Researcher: What is the target?

Modeller: It is ferrous iron transport protein A from an archaeon of the TACK group, possibly just one domain of it. The binder is a nanobody.

Researcher: The target sequence is MVEEVVPLSTMPAGSKGIIEQLSGGVGLTRRLMEMGMTAGTQVEVIRNDMGPIVVKTRGITIAIGRGMANHILVRKIM

The starting nanobody is QVQLQESGGGLVQAGGSLRLSCAASGSIPSSYSLTWYRQAPGKQREWVATMNSNGHKAYASSVEGRFTLSRDNAKNTVYLQMNSLKPEDTAVYYCNLYSSSGSYWGQGTQVTVSS

This is the structural model for those sequences.
């Protein structure tokens, strides 16, 4: 596995990546998958300031709390 | 463009401490993340810790509680304080600065923890 990955919670606004894997227990992973945060999915960070992380994925915008975003490992892309 | 210089690696006994530095120079973007990765011989490079330009920090579970990120804004330098070091922390440590405009790597610094 190539590993230029970071948690989604740390990605700056305007950056893009591909979800590499979800970390955490089975329950958390299932909830993230239900939100569409699955391996192979491209995400674009719209906002990452003081509140939730706002991302665009598959044409829709989702707000993700920082706790959950810490468990979404994203491979950074240009 | 951005240049990164790691420093602070070395040989230390288990239980000891080291502080790595990643000094950034050049046209540093206002929004970025700075990440430490490490790679042991024969292993894949793994994520260690990240600090973004807003000061948010995240750590891999294997180092949380032992490693601490900090930043000196005047020097554009991010530090990785590594305490309670273990032989499995032995690796080349790399820093990476990532933004919407680019991804930049340092040369790496060797950390060796003897038992």
């Amino acid at each position: 596995m190539v590993e230029e990955v970071v948690p989604l919670s740390t990605m700056p606004a305007g950056s893009k990546g591909i979800i590499e894997q979800l970390s955490g227990g089975v329950g958390l992973t299932r909830r993230l998958m239900e939100m569409g945060m699955t391996a192979g999915t491209q995400v674009e960070v719209i906002r990452n300031d003081m509140g939730p992380i706002v991302v665009k994925t598959r044409g829709i915008t989702i707000a993700i709390g920082r706790g959950m975003a810490n468990h979404i490992l994203v491979r950074k892309i240009m | 463009q951005v240049q990164l210089q790691e420093s602070g690696g070395g040989l230390v006994q288990a239980g000891g401490s080291l502080r790595l530095s990643c000094a950034a120079s050049g046209s540093i973007p206002s929004s970025y993340s700075l990440t430490w990765y490490r790679q042991a011989p024969g292993k894949q490079r793994e994520w260690v810790a990240t600090m973004n330009s807003n000061g948010h920090k995240a750590y891999a579970s294997s180092v949380e509680g032992r490693f601490t990120l900090s930043r000196d804004n005047a020097k554009n330098t991010v530090y990785l304080q590594m305490n309670s070091l273990k032989p499995e922390d032995t690796a080349v440590y790399y820093c990476n600065l990532y933004s919407s405009s680019g991804s930049y790597w340092g040369q790496g610094t060797q950390v060796t923890v003897s038992s």

Numbering runs sequentially along each chain, with no antibody scheme. Where is the site?

Modeller: It spans the target's first sixteen or so residues, the loop from N48 to M50, helical R66 and N70, and the tail from K76 to M78. Every structure and outcome here comes from computation, with no affinity measured.

Researcher: The starting nanobody has no reliable pose, so its residues have no known contacts. After S31T and T35A in CDR1, does predicted binding go down?

Modeller: Yes, it goes down. One mutation adds a methyl group and the other trims a side chain, but the variant has no reliable pose either, so contacts offer no explanation.

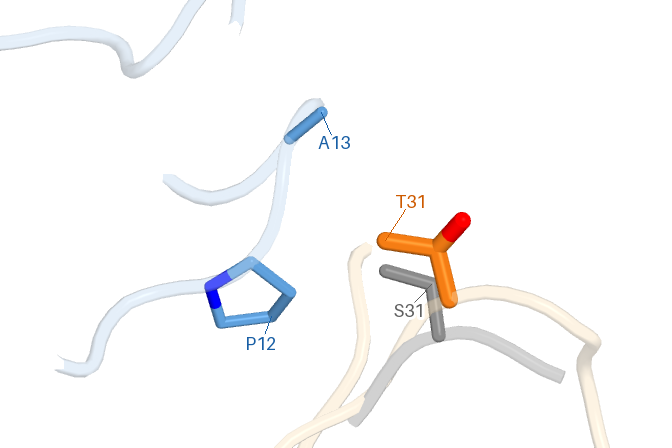
S31T near target P12 and A13, with the old side chain gray, the new one orange and target residues blue. Each close-up shows one of several predicted models, with close polar atoms joined by dashes; the description keeps to bonds found in a majority of the models.

Researcher: Do T50K in CDR2 and Y98P in CDR3, also without known contacts, reduce binding?

Modeller: Yes, they are predicted to reduce it, and the placement remains uncertain. A new charge or a proline's backbone restraint could be responsible. We keep the starting design.

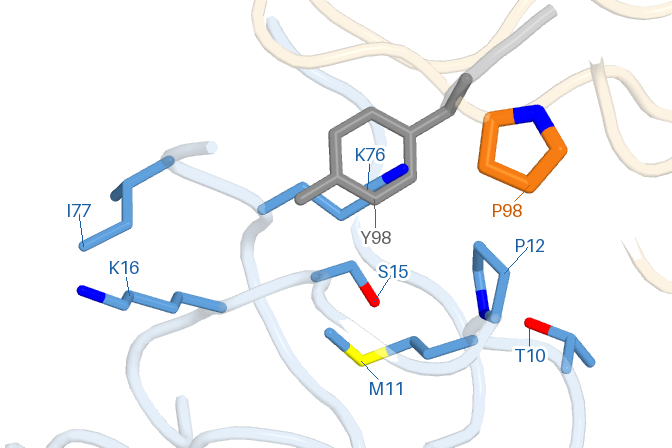
Y98P with target T10, M11, P12, S15 and K76.

Researcher: Evaluate the effect of Y98F alone, again from the starting design.

Modeller: Predicted affinity increases, and a credible pose appears, with F98 lying against target P12, S15 and K76. Only a hydroxyl has gone, which suggests that this patch suits an aromatic ring without a polar tip. This variant becomes the current lead.

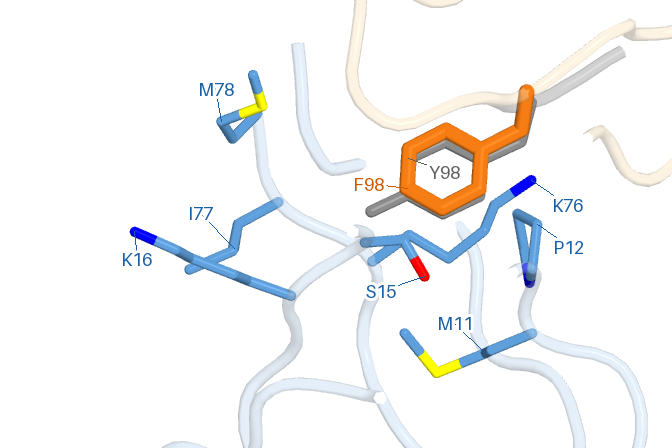
Y98F with target P12, S15, K76 and their neighbours.

Researcher: A58 in CDR2 grazes target T10, and S99 in CDR3 grazes target P12 and M78. After A58S and S99E, does binding go down?

Modeller: Yes, in the prediction it does, and the pose becomes unreliable. Glutamate may sit poorly beside those nonpolar side chains, though its effect cannot be separated from the serine's.

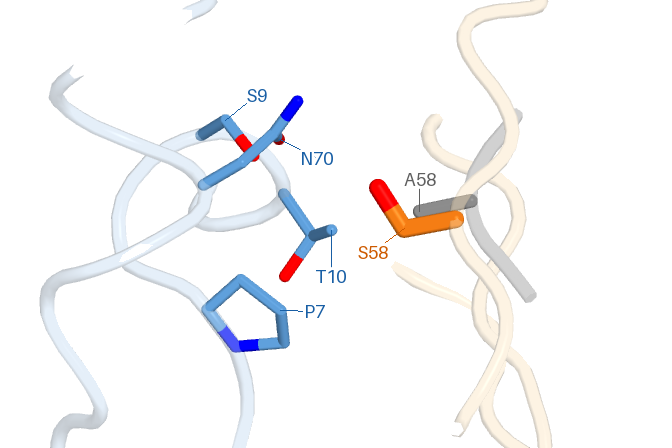
A58S with target P7, S9, T10 and N70.

Researcher: N96 in CDR3 hydrogen-bonds to target K76. Does N96F reduce binding?

Modeller: Yes, the predicted reduction is large, and no dependable pose survives. Phenylalanine cannot accept the lysine's hydrogen bond and needs much more room, so a compact polar residue probably matters here.

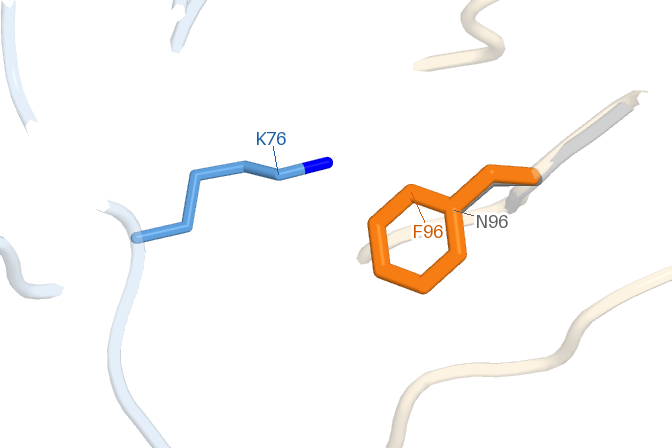
N96F laid onto the earlier pose, beside target K76.

Researcher: In CDR1, Y32 brushes target P12, while S33 brushes target T10 and P12. Evaluate Y32G with S33G.

Modeller: Predicted affinity falls sharply, and the nanobody has no clear placement. Such light contacts hardly explain that. Two adjacent glycines may leave the loop too flexible.

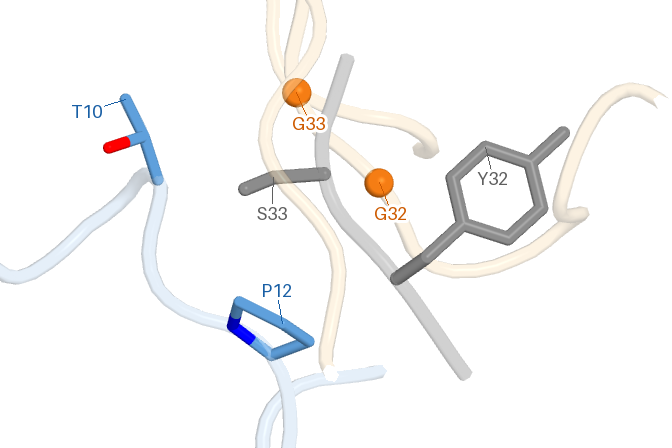
S33G and Y32G with target T10 and P12.

Researcher: H56 in CDR2 rests against target R66 and hydrogen-bonds to it. After H56R, does binding go down?

Modeller: Yes, it is predicted to drop, with the pose now uncertain. The likely trouble is that a ring gives way to a flexible, positively charged side chain beside another arginine.

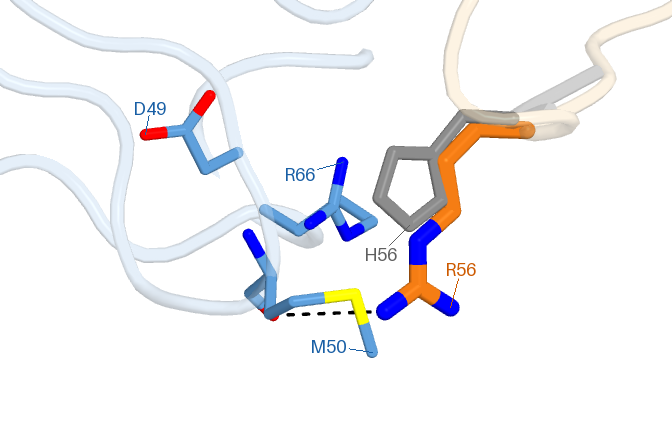
H56R with target D49, M50 and R66.

Researcher: S31 lightly touches target P12 and A13, and N54 in CDR2 hydrogen-bonds to the backbone of target N48. Do S31F and N54I reduce binding?

Modeller: Yes, modelled binding weakens and no trustworthy pose remains. Isoleucine's side chain cannot hydrogen-bond, and phenylalanine adds considerable bulk, so either could be at fault.

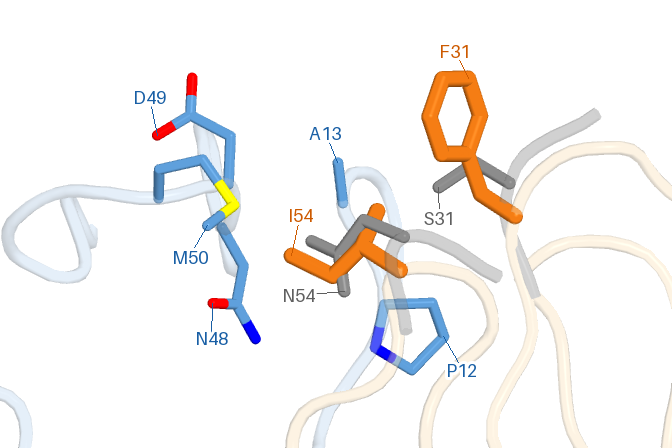
N54I and S31F with target P12, A13, N48, D49 and M50.

Researcher: Evaluate Y32L with N96Y. Y32 skims target P12, and N96 has its hydrogen bond to target K76.

Modeller: Predicted affinity decreases greatly, and the pose is unresolved. As with N96F, a large ring may not fit where asparagine meets the lysine, even with a hydroxyl on it. Y32L could contribute too.

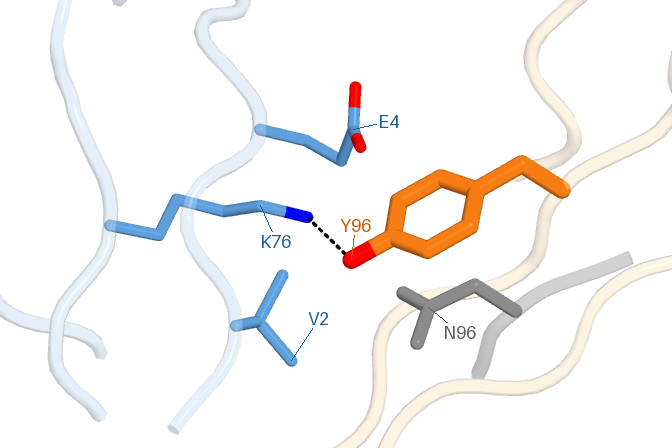
N96Y with target V2, E4 and K76.

Researcher: S33 sits at the edge of target T10 and P12, and S100 in CDR3 lies against target G14. After S33E and S100A, does binding go down?

Modeller: Yes, the prediction drops steeply and gives no firm placement. The glutamate may lack a charged partner there, but this pair cannot distinguish that from losing the hydroxyl of S100. The current lead still carries only Y98F.

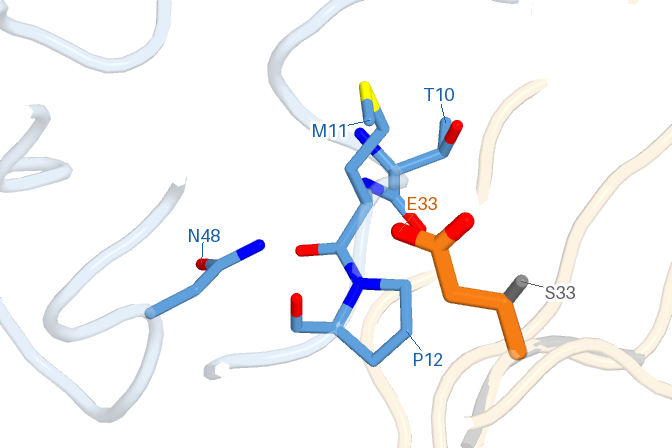
S33E laid onto the earlier pose, with target T10, M11, P12 and N48.

Researcher: Do S33N and H56Y reduce binding? S33 has those light contacts with target T10 and P12, and H56 leans on and hydrogen-bonds to target R66.

Modeller: No, they increase predicted binding. N33 hydrogen-bonds to the backbone of target T10 and presses against P12. Y56 spreads over target S9, T10, M50 and R66 and hydrogen-bonds to N70.

Elsewhere, binder N52 bonds to the backbone of target S9 and F98 reaches target M11, while binder W105 leaves target E4. The amide's reach and the broader ring may both help, and both join the current lead.

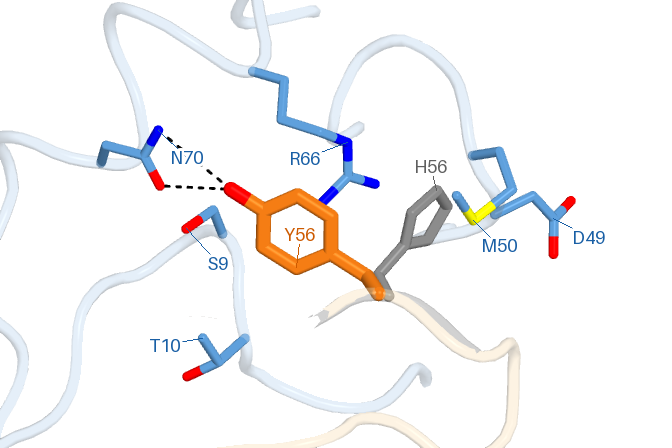
H56Y with target S9, T10, M50, R66 and N70.

Researcher: S31 now hydrogen-bonds to the backbone of target A13, and S100 still lies against target G14. Evaluate S31N with S100G.

Modeller: Predicted affinity increases. N31 only brushes target P12 and A13, and G100 skims target G14, S15 and M78. Binder W105 regains target E4, while binder N52 loses its bond to target S9. These contacts do not readily explain the gain, though glycine may let CDR3 settle differently. Both mutations carry forward.

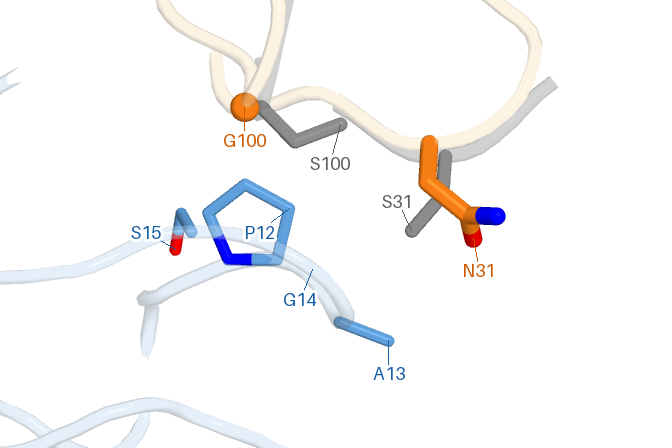
S100G and S31N with target P12, A13, G14 and S15.

Researcher: N33 bonds to the backbone of target T10 and sits against P12. After N33E alone, does binding go down?

Modeller: Yes, predicted binding falls a long way, and the pose is no longer credible. Asparagine can donate a hydrogen bond to a backbone carbonyl, whereas charged glutamate cannot, and it is also longer. With the earlier S33E variant, this suggests a preference for something small and neutral.

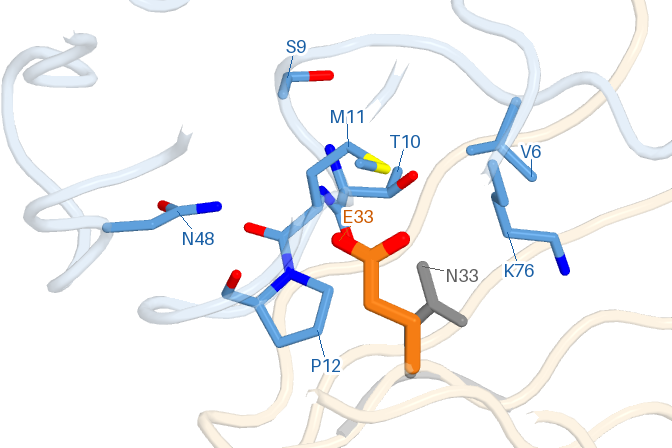
N33E laid onto the earlier pose, with target T10, M11, P12 and their neighbours.

Researcher: Do N31T and N33S reduce binding? N31 grazes target P12 and A13, and N33 has the same contacts with target T10 and P12.

Modeller: No, predicted binding holds about level. T31 fits more closely against target P12 and A13, and S33 keeps P12 but lacks the backbone bond. Binder N52 now bonds to the backbone of target T10, binder W47 meets target V6, and F98 loses target M11. The gains may offset the losses, and the current lead stays as it is.

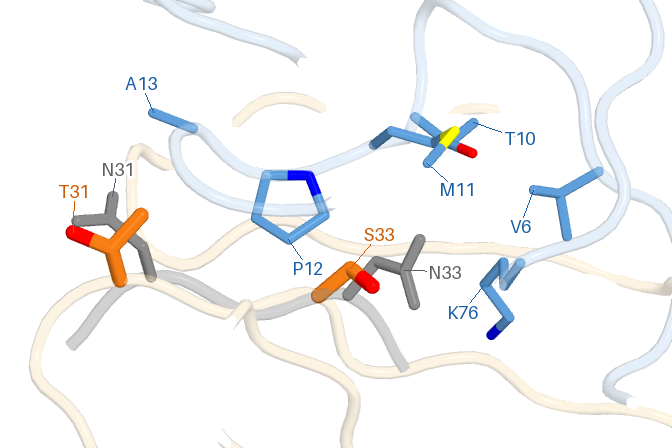
N33S and N31T with target T10, M11, P12 and A13.

Researcher: N52 in CDR2 rests on target T10, and G102 in CDR3 just reaches target M78. Evaluate N52L with G102A.

Modeller: Predicted affinity decreases markedly, with no settled pose. Leucine removes a polar group, and alanine restricts the backbone shapes available to glycine. This variant alone cannot say which matters.

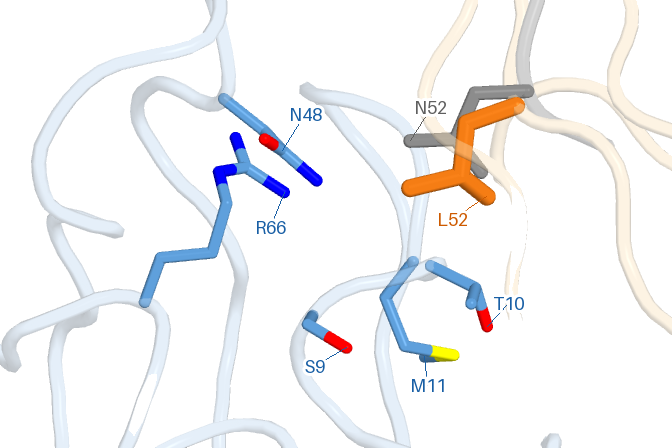
N52L laid onto the earlier pose, with target S9, T10, M11, N48 and R66.

Researcher: T50 also rests on target T10, and F98 nestles among target M11, P12, S15, K76 and I77. After T50W and F98W, does binding go down?

Modeller: Yes, it drops heavily in the prediction, and the placement becomes doubtful. Both positions already meet the target closely, so one or both tryptophans probably crowd the interface.

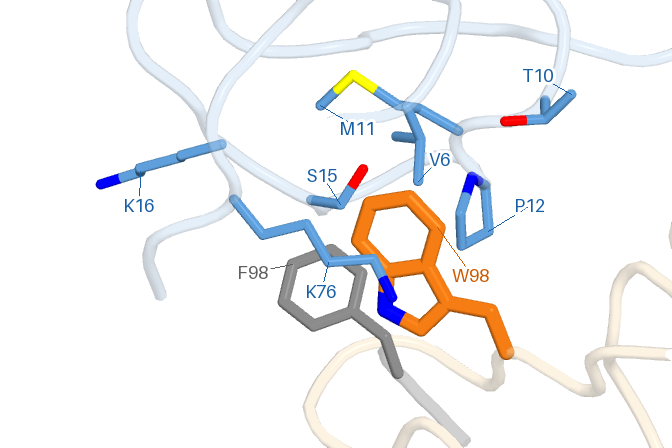
F98W with target M11, P12, S15, K76 and their neighbours.

Researcher: Does N52L with S99T reduce binding? N52 lies on target T10, and S99 lightly touches target P12 and S15.

Modeller: No, predicted binding increases. L52 settles against target P12, while T99 makes no lasting contact with the target. Binder N31 gains a hydrogen bond to the backbone of target A13 and binder S103 meets target M78, though N54 loses its bond to target N48.

Leucine plausibly suits the nonpolar proline ring, and threonine may shape CDR3. Since N52L appears in both variants, the earlier drop probably reflects G102A or the absence of S99T. N52L and S99T enter the current lead.

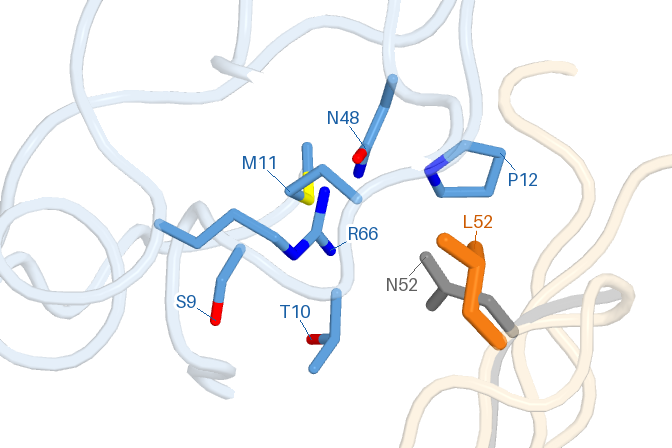
N52L with target T10, P12, N48 and their neighbours.

Researcher: Evaluate N31Q with L52Q, where N31 bonds to the backbone of target A13 and L52 sits against target P12.

Modeller: Predicted affinity decreases substantially. Q31 touches target A13 without the hydrogen bond. Q52 moves to target T10 and N48, bonding to both the backbone and side chain of N48, and binder S103 loses target M78. The new polar contacts apparently do not make up for what is lost, so extra hydrogen bonds are no guarantee of improvement.

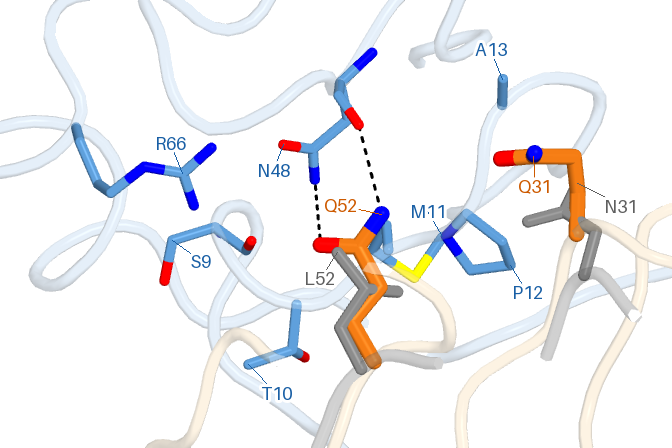
L52Q and N31Q with target T10, P12, A13 and N48.

Researcher: S101 in CDR3 only grazes target M78. After S101A, does binding go down?

Modeller: No, it stays about level in the prediction. A101 grazes the same methionine, so the hydroxyl seems to contribute little. The current lead keeps its serine.

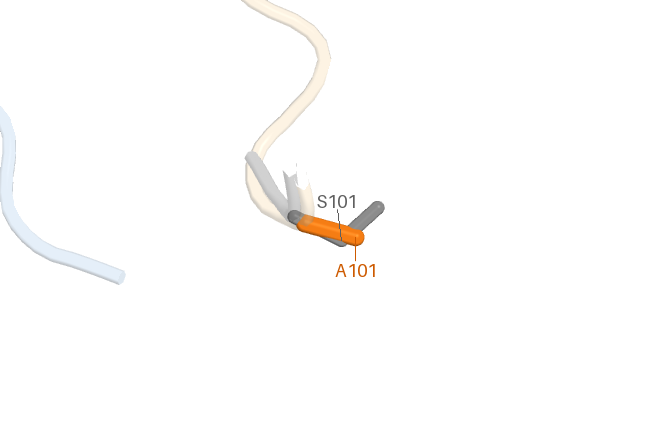
S101A, with no target residue close enough to be drawn.

Researcher: Which design is best overall?

Modeller: It is the one carrying S31N, S33N, N52L, H56Y, Y98F, S99T and S100G. It is predicted to bind far better than the start, and its modelled interface is well defined.

Its sequence is QVQLQESGGGLVQAGGSLRLSCAASGSIPSNYNLTWYRQAPGKQREWVATMLSNGYKAYASSVEGRFTLSRDNAKNTVYLQMNSLKPEDTAVYYCNLFTGSGSYWGQGTQVTVSS

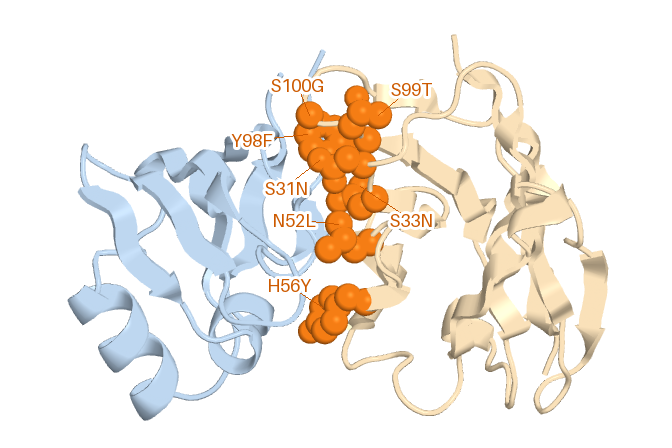
The whole final complex, with the target pale blue, the binder pale orange and side chains that differ from the start as orange spheres.

Researcher: What does this target want from a binder?

Modeller: The predictions favor nonpolar cover around target P12, with phenylalanine at binder 98 and, less certainly, leucine at 52. They favor tyrosine at binder 56, spanning target S9, T10 and R66 and bonding to N70. Compact, neutral polar residues suit binder 31, 33 and 54, which meet the target backbone at A13, T10 and D49, and binder 96, which meets target K76.

Unchanged residues complete the modelled interface. Binder Y37 hydrogen-bonds to target K76 and the V5 backbone, and joins binder R45 and W105 around target E4. Binder T35, W47 and T50 cover target V6, P7 and T10, respectively, while binder S103 bonds to target E3 and touches M78.

The clearest things to avoid, according to the predictions, are glutamate at binder 33, arginine at 56 and a large aromatic at 96. Paired mutations add more tentative warnings against tryptophan at binder 50 or 98, glutamine at 31 or 52, glycines at 32 and 33, and replacing G102.